The target was coenzyme PQQ synthesis protein D (PqqD) from Spirochaetota, possibly a single domain of it: MIKLHSGLGLSEIDGETVILDSRSGRYYALNGTGSRMLALVLEKGSVAAMLEAMSAEYDVPEDVLAKDWDTLRKELSSRNLLESGA

The starting antibody Fv, with heavy (HC) and light (LC) chains each numbered sequentially, was: VH: QVQLQQSGPELVKPGVSVKISCKASGYTFADYLLYWVKQRPGQGLEWIGWILASFGLIKYNEKFKGKATLTADTSSSTASMQLSSLTSEDSAVYFCARSRNLSLDYWGQGTSVTVSS VL: DIVLTQSPASLAVSLGQRATISCRASESVYFNGYNRLNWYQQKPGQPPKLLIYRASTLQSGIPARFSGSGSRTDFTLTINPVEADDVATYYCQQGTFEEATFGSGTKLEIK

The predicted pose of the binder on its target:
Amino acid sequence: MIKLHSGLGLSEIDGETVILDSRSGRYYALNGTGSRMLALVLEKGSVAAMLEAMSAEYDVPEDVLAKDWDTLRKELSSRNLLESGA
Amino acid sequence: QVQLQQSGPELVKPGVSVKISCKASGYTFADYLLYWVKQRPGQGLEWIGWILASFGLIKYNEKFKGKATLTADTSSSTASMQLSSLTSEDSAVYFCARSRNLSLDYWGQGTSVTVSS
Amino acid sequence: DIVLTQSPASLAVSLGQRATISCRASESVYFNGYNRLNWYQQKPGQPPKLLIYRASTLQSGIPARFSGSGSRTDFTLTINPVEADDVATYYCQQGTFEEATFGSGTKLEIK
Repeated sequence: MIKLHSGLGLSEIDGETVILDSRSGRYYALNGTGSRMLALVLEKGSVAAMLEAMSAEYDVPEDVLAKDWDTLRKELSSRNLLESGA
Repeated sequence: QVQLQQSGPELVKPGVSVKISCKASGYTFADYLLYWVKQRPGQGLEWIGWILASFGLIKYNEKFKGKATLTADTSSSTASMQLSSLTSEDSAVYFCARSRNLSLDYWGQGTSVTVSS
Repeated sequence: DIVLTQSPASLAVSLGQRATISCRASESVYFNGYNRLNWYQQKPGQPPKLLIYRASTLQSGIPARFSGSGSRTDFTLTINPVEADDVATYYCQQGTFEEATFGSGTKLEIK
């Protein structure tokens, strides 16, 4: 299950997500696709359910979206934005 | 130590444009919002907009859309604001400020812009 | 559009006494466990200086005689005791991703 650290604040600005990490005071941004992936995976509680929804919405194969998700997940993890066990 | 060094005073004629710079040092410039704030003589503070340089994301106060244009150069850790079509209403001190945890914890020294008729 | 209303517009206080400055927001500034209300001090010819963030957290290097309180829409900056170095204009400010609205300011003088 994917879960963000509780110390994060999120806001949507022009279709993009700005993330504040209150632990460091630093900011990050995600583009529109990454924002949508993150919102769906958190809403649905499952990567598989997010990929299915994204594939239907964007008319893109799930295996392509899975690669995009893996890239995003690694970026979030490298910044310590995910909770342990995610 | 965090520092924001702004460019020097500007005396300009109505109708032209001016570009103000803000050079950051002592922190990771690209990872913090960089705000611009206007203060007319003897008046309060009015935010203009912010830029997040790592992503090129910009948010403007609606009042300043079309007046101000924000840019940033991460290689030189420099933010810039261009003010266009200047009038006497644009005569003010302009500050850049770093946002950390949604508070403006470090400020530049200010750049005075005077629009003379 | 949030409006921050400061009162009073100016305040004269004797050295050693307490100064109290009010900031009222037109809508709640409470978000995700924090009141997003900051206080700044500005002396003539200088940039503003952050005093307090998240309504009540003292910024590093700021004397403990400054304190902040309040929640949601009603906030107070307290200076106790007032010293000569405190002559300045004080601003409250709402810090969000969407807006960074400042109050109109309160000028503190020594009487």

All structures and binding outcomes here were predicted in silico, not measured.

The first design made the substitution HC L102->V in CDR-H3, where the leucine packed against target L20 and Y27 and its backbone hydrogen-bonded to Y27. Versus the starting design, the variant was predicted to be a far weaker binder. It had no reliable pose, perhaps because the shorter, beta-branched valine could not fill the same space.

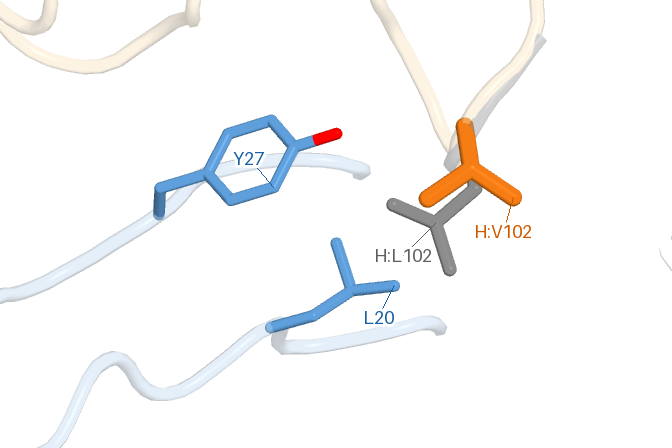
HC L102->V beside target L20 and Y27, with the old side chain gray, the new one orange and target residues blue. The close-ups each come from a single predicted structure, whose polar contacts are dashed; only those that persist from model to model count as bonds in the text.

Next came HC D31->E/L52->V. In CDR-H1, D31 made a salt bridge with target R26 and a backbone hydrogen bond with Y27, on which L52 of CDR-H2 rested. The predicted interface became much weaker. The complex could not be modelled with confidence, and the two effects could not be separated.

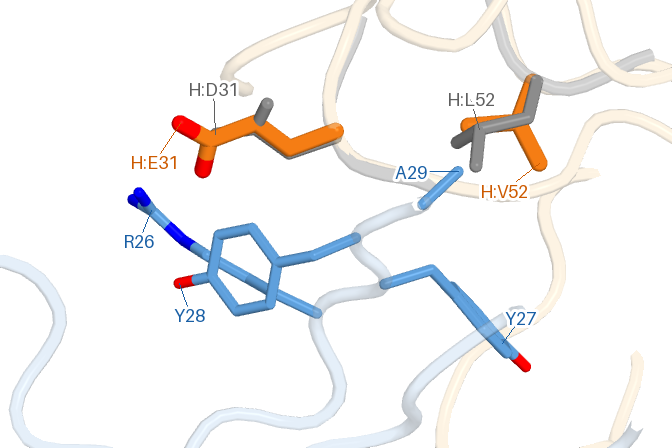
HC D31->E/L52->V overlaid on the earlier pose, with target R26, Y27, Y28 and A29.

In HC L57->V/R100->H/N101->S/L102->V, one substitution altered a marginal CDR-H2 contact. The others lay in CDR-H3, where R100 and N101 hydrogen-bonded to the backbone of target S24 and S22, respectively, and L102 covered L20 and Y27. Computationally, this design bound unfavorably compared with the running best. Its pose was uncertain, and the valine at HC 102, already costly alone, may have been responsible.

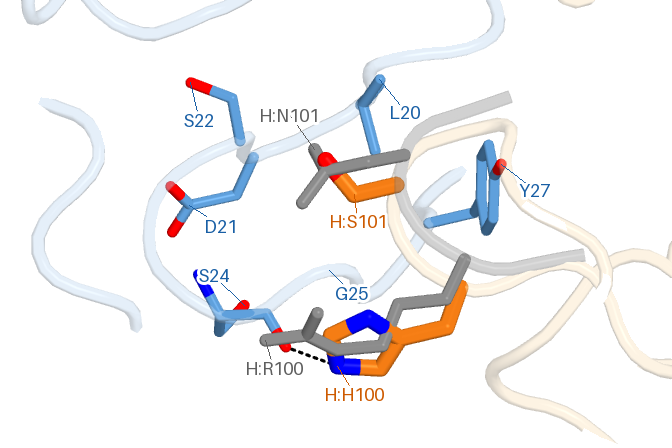
HC R100->H/N101->S near target S22, S24, G25 and Y27.

HC Y32->F/L52->R with LC N32->R/E98->D changed residues touching target R26, Y27, the L8 backbone and S11, in that order. The modelled interface was far less stable. No dependable pose emerged; burying arginine at the hydrophobic HC 52 site was one possible cause among several.

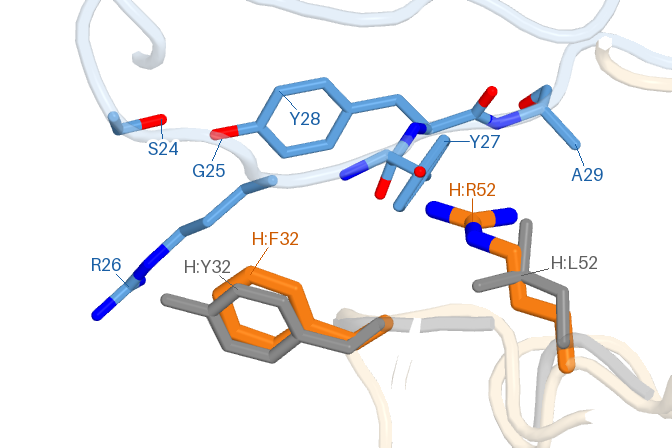
HC Y32->F/L52->R overlaid on the earlier pose, with target R26, Y27 and Y28.

HC F55->I replaced a CDR-H2 ring that lay against target A29. Predicted affinity fell sharply. Without a trustworthy pose, I could only suspect that this still unimproved interface depended on the ring's broad surface.

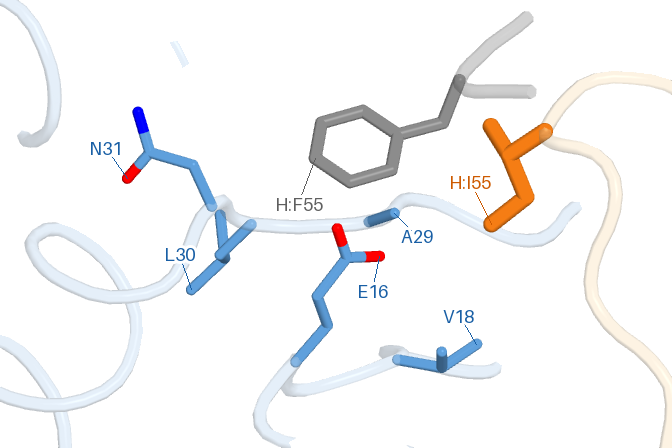
HC F55->I near target E16, A29, L30 and N31.

HC R100->S removed the arginine that hydrogen-bonded to the target S24 backbone and leaned on G25. The variant was predicted to be the stronger binder and became the running best. Serine only grazed target S24, G25 and Y27, so its own contacts did not explain the gain. Shedding a long, charged side chain may have let CDR-H3 settle, as neighboring HC N101 now also reached target G25 and Y27.

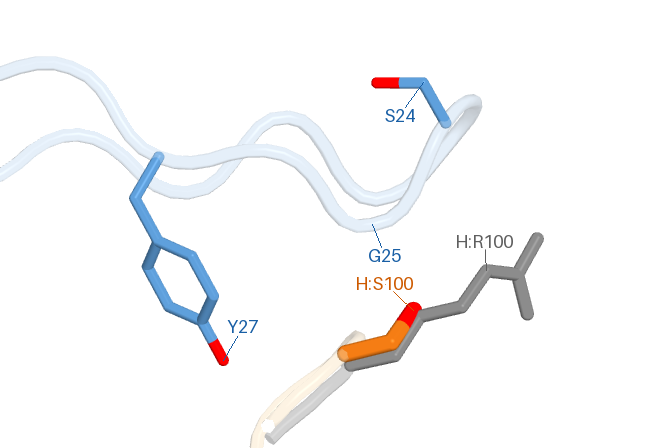
HC R100->S beside target S24, G25 and Y27.

HC N101->D with LC G95->S changed that asparagine, which also bonded to the target S22 backbone, and a CDR-L3 glycine with no steady target contact. The computed interface became stronger, and both substitutions were carried forward. The aspartate hydrogen-bonded to target S22 and paired backbone to backbone with G25. LC R36 also engaged S22, although HC L102 lost its packing on Y27. A better polar network around this target loop seemed likely, but LC S95, still out of contact, could have helped indirectly.

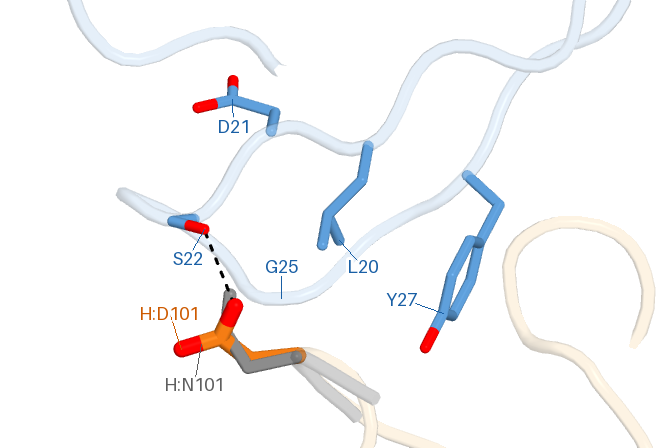
HC N101->D with target S22, G25 and Y27.

The next design combined HC L33->I/S54->A/S100->Q with LC N32->S. HC L33 packed on target Y27 and LC N32 on G9, while the two serines made little or no contact. Computationally, it bound less well than the running best. HC I33 kept Y27, HC Q100 met G25, and LC S32 bonded to the backbone of target L8 and G9. However, HC Y32 lost target G25 and HC F55 traded E16 and L30 for Y28, shifts that may have outweighed the new bonds.

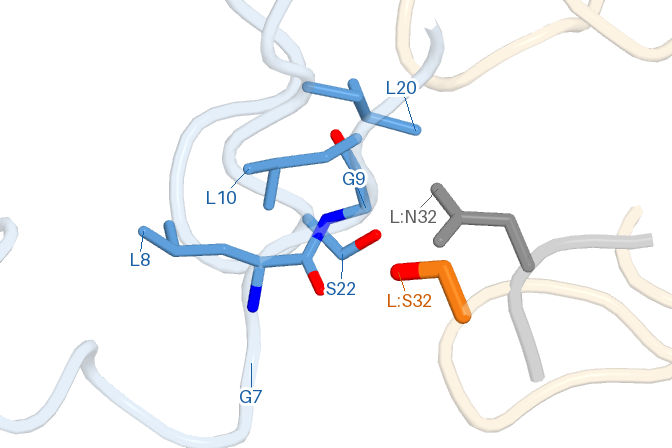
LC N32->S beside target L8, G9 and L10.

HC D101->N/L102->Q altered the CDR-H3 residues holding target S22 and G25, and L20 and Y27, respectively. The interface was predicted to be much less stable. No convincing pose was found. Asparagine had been workable at HC 101 earlier, so a polar glutamine against target L20 was the likelier problem.

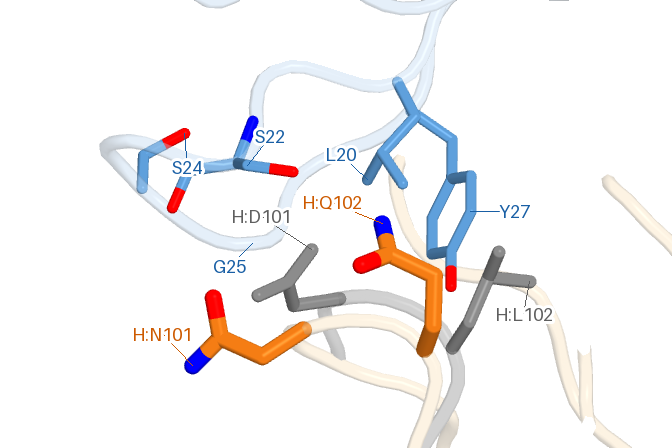
HC D101->N/L102->Q overlaid on the earlier pose, with target L20, S22, G25 and Y27.

HC F55->Y added a hydroxyl to the ring, which by now touched target E16, A29, L30 and N31. Predicted affinity stayed about where it was, and the running best kept phenylalanine. Tyrosine packed on target Y28 and A29 and hydrogen-bonded to R79, apparently exchanging one set of contacts for an equivalent one.

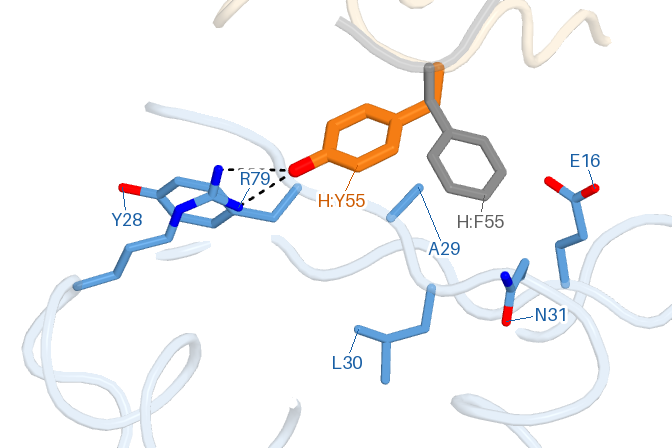
HC F55->Y among target E16, Y28, A29, L30, N31 and R79.

HC S99->P with LC R54->K replaced a CDR-H3 serine that packed and hydrogen-bonded with target Y27, and a CDR-L2 arginine that brushed S22. This variant was predicted to be much the weaker binder. Its pose was unresolved. Proline lacks a hydroxyl and constrains the backbone, making it the more obvious suspect, though it was not tested alone.

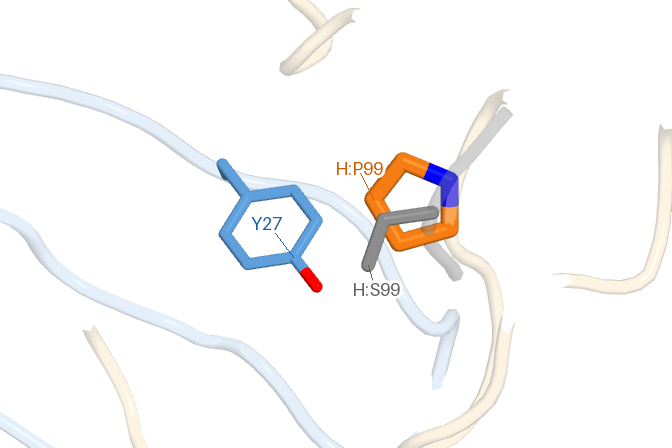
HC S99->P overlaid on the earlier pose, with target Y27.

HC F55->Y/S100->T/L102->I was then paired with LC F97->Y. The HC residues sat at target A29, near G25 and on L20, respectively, while LC F97 in CDR-L3 covered S11, V18, L20 and Y27. The modelled interface became far weaker. HC Y55 again reached target R79, and LC Y97 moved toward G9 and L10. HC I102 kept L20 and T100 met G25, but HC S99 lost its packing on Y27 and D101 its backbone bond to G25. Two beta-branched residues may have distorted CDR-H3.

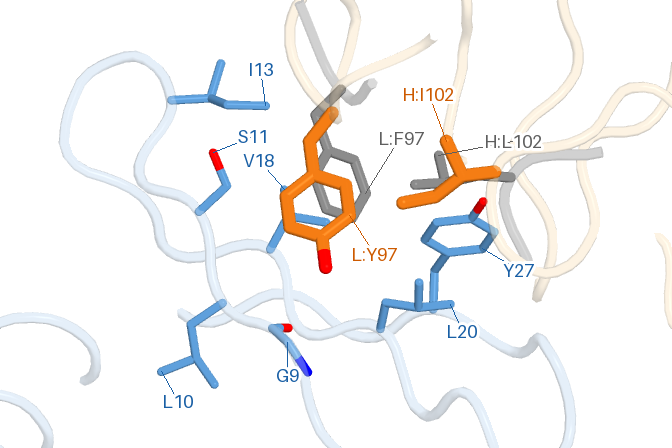
LC F97->Y and HC L102->I with target G9, S11, L20 and Y27.

HC L33->I/F55->I/S100->Q with LC F97->Y revisited the contacts at target Y27, A29, G25 and the V18 patch. Computationally, it bound comparably to the running best, which was retained. HC I55 held target E16 and A29, LC Y97 packed on S11, I13, V18 and Y27, and HC K59 gained I13 and a salt bridge with D14. The ring at HC 55 was thus dispensable here, perhaps because other contacts compensated.

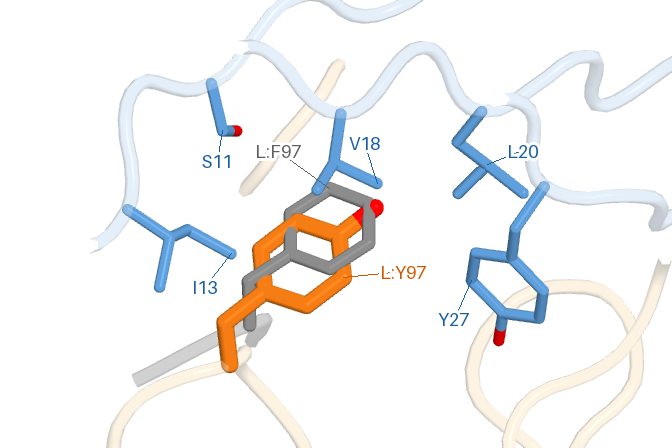
LC F97->Y among target S11, I13, V18, L20 and Y27.

In HC L52->I/L57->I/S99->R with LC Y34->F, HC L52 had packed on target Y27 and Y28 and HC S99 had bonded to Y27; the other two were peripheral. The predicted interface was far less stable. There was no credible pose to inspect, but arginine at HC 99 or branching at HC 52 could have disturbed the fit around Y27.

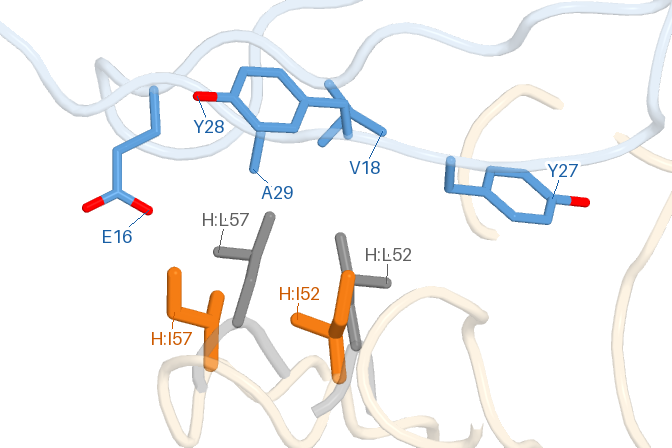
HC L52->I/L57->I overlaid on the earlier pose, with target V18, Y27, Y28 and A29.

HC D31->W/L33->M/S99->L/L102->I changed four residues that all contacted target Y27, with D31 also bridging to R26. Computed affinity fell steeply. The pose was unreliable and no single cause stood out, although both the salt-bridging carboxylate and the serine hydroxyl were gone.

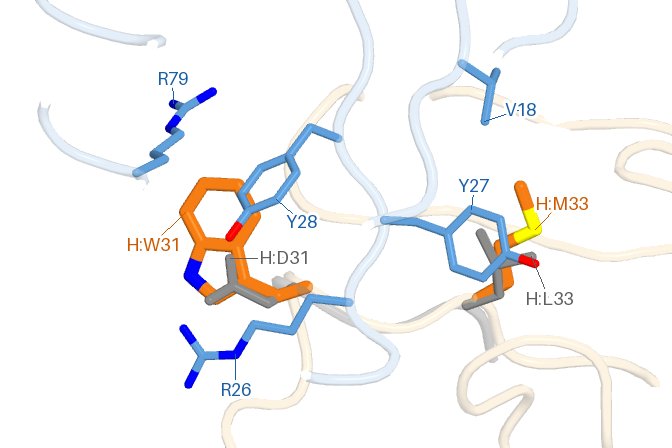
HC D31->W/L33->M near target R26, Y27 and Y28.

HC Y32->F/L52->M/L57->V with LC F97->L altered contacts at target G25 and R26, at Y27 and Y28, at the interface rim and on the V18 patch, in that order. The variant was predicted to be about as good a binder as the running best and was not kept. HC F32 preserved its packing, HC M52 added target A29, HC V57 reached I13, and LC L97 lost only L20. These hydrophobic exchanges seemed to preserve the overall fit.

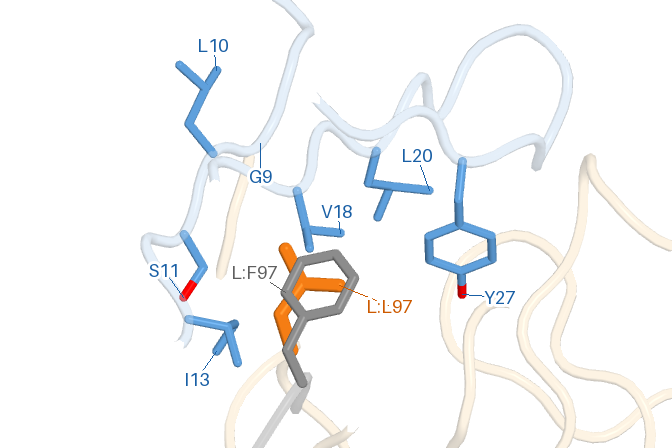
LC F97->L with target S11, V18, L20 and Y27.

HC Y32->V removed the ring lying over target G25 and R26. The predicted interface became weaker. Valine only skimmed G25 and Y27, and HC S99 lost its packing on Y27. Since phenylalanine had kept the contacts, the ring probably mattered more than the hydroxyl.

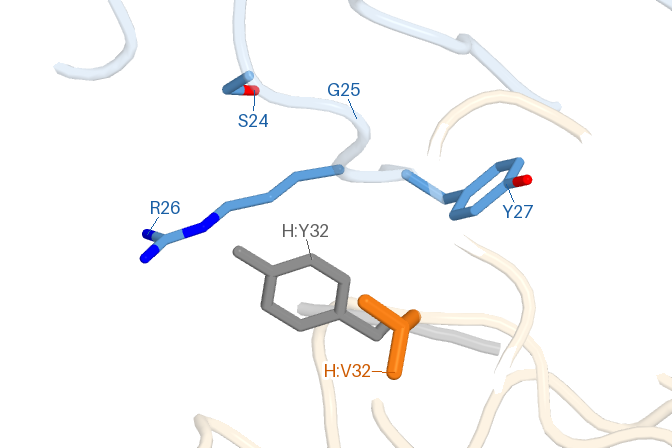
HC Y32->V beside target G25, R26 and Y27.

HC D31->E/K59->I was combined with LC N32->T/F97->M. HC D31 held target R26 and Y27, HC K59 had no steady contact, LC N32 touched G9, and LC F97 covered S11, V18, L20 and Y27. Computationally, this design bound favorably and became the running best. HC E31 kept the salt bridge and backbone bond, which cast suspicion on HC L52->V in the earlier pairing. HC I59 and LC E98 now packed on target I13, and LC T32 stayed on G9. LC M97 gave up Y27, which HC L102 regained. Fuller hydrophobic coverage plausibly helped, but no substitution was isolated.

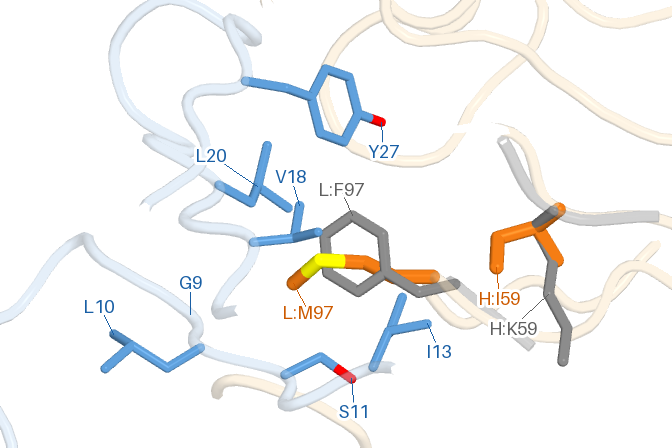
LC F97->M and HC K59->I with target S11, I13, V18, L20 and Y27.

The best design overall carried HC D31->E/K59->I/R100->S/N101->D and LC N32->T/G95->S/F97->M, and was predicted to bind far better than the start, with a confidently modelled interface: VH: QVQLQQSGPELVKPGVSVKISCKASGYTFAEYLLYWVKQRPGQGLEWIGWILASFGLIIYNEKFKGKATLTADTSSSTASMQLSSLTSEDSAVYFCARSSDLSLDYWGQGTSVTVSS VL: DIVLTQSPASLAVSLGQRATISCRASESVYFTGYNRLNWYQQKPGQPPKLLIYRASTLQSGIPARFSGSGSRTDFTLTINPVEADDVATYYCQQSTMEEATFGSGTKLEIK

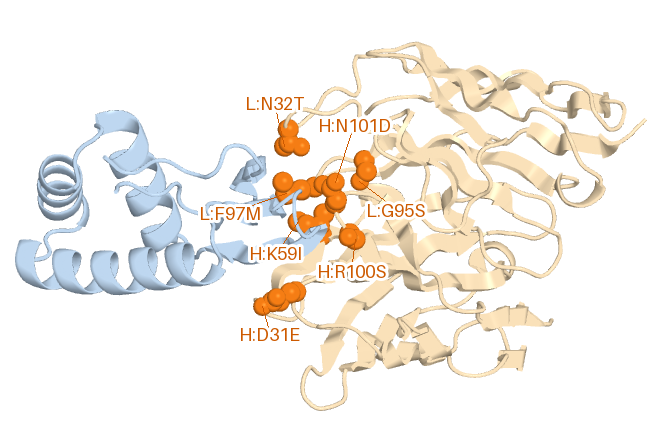
The final complex, with the target pale blue, the binder pale orange and side chains that differ from the start as orange spheres.

Taken together, the predictions favored enclosing target Y27 and neighboring L20 with HC L33, L52, S99 and L102. Leucine suited HC 102, where even valine was costly. Every design replacing serine at HC 99, or placing a beta-branched or charged residue at HC 52, fared badly, though always alongside other changes.

At target R26, the models favored an acidic HC 31 and an aromatic HC 32. Along the loop from target S22 to G25, they preferred serine to arginine at HC 100, with HC D101 and LC R36 and R54 supplying hydrogen bonds. The strand surface of target S11, I13 and V18 suited hydrophobic side chains: HC W50 and I59, and LC 97, which accepted several. At HC 55, over target A29, an aromatic ring was the safer choice, since isoleucine was tolerated only in a later, multiply substituted design.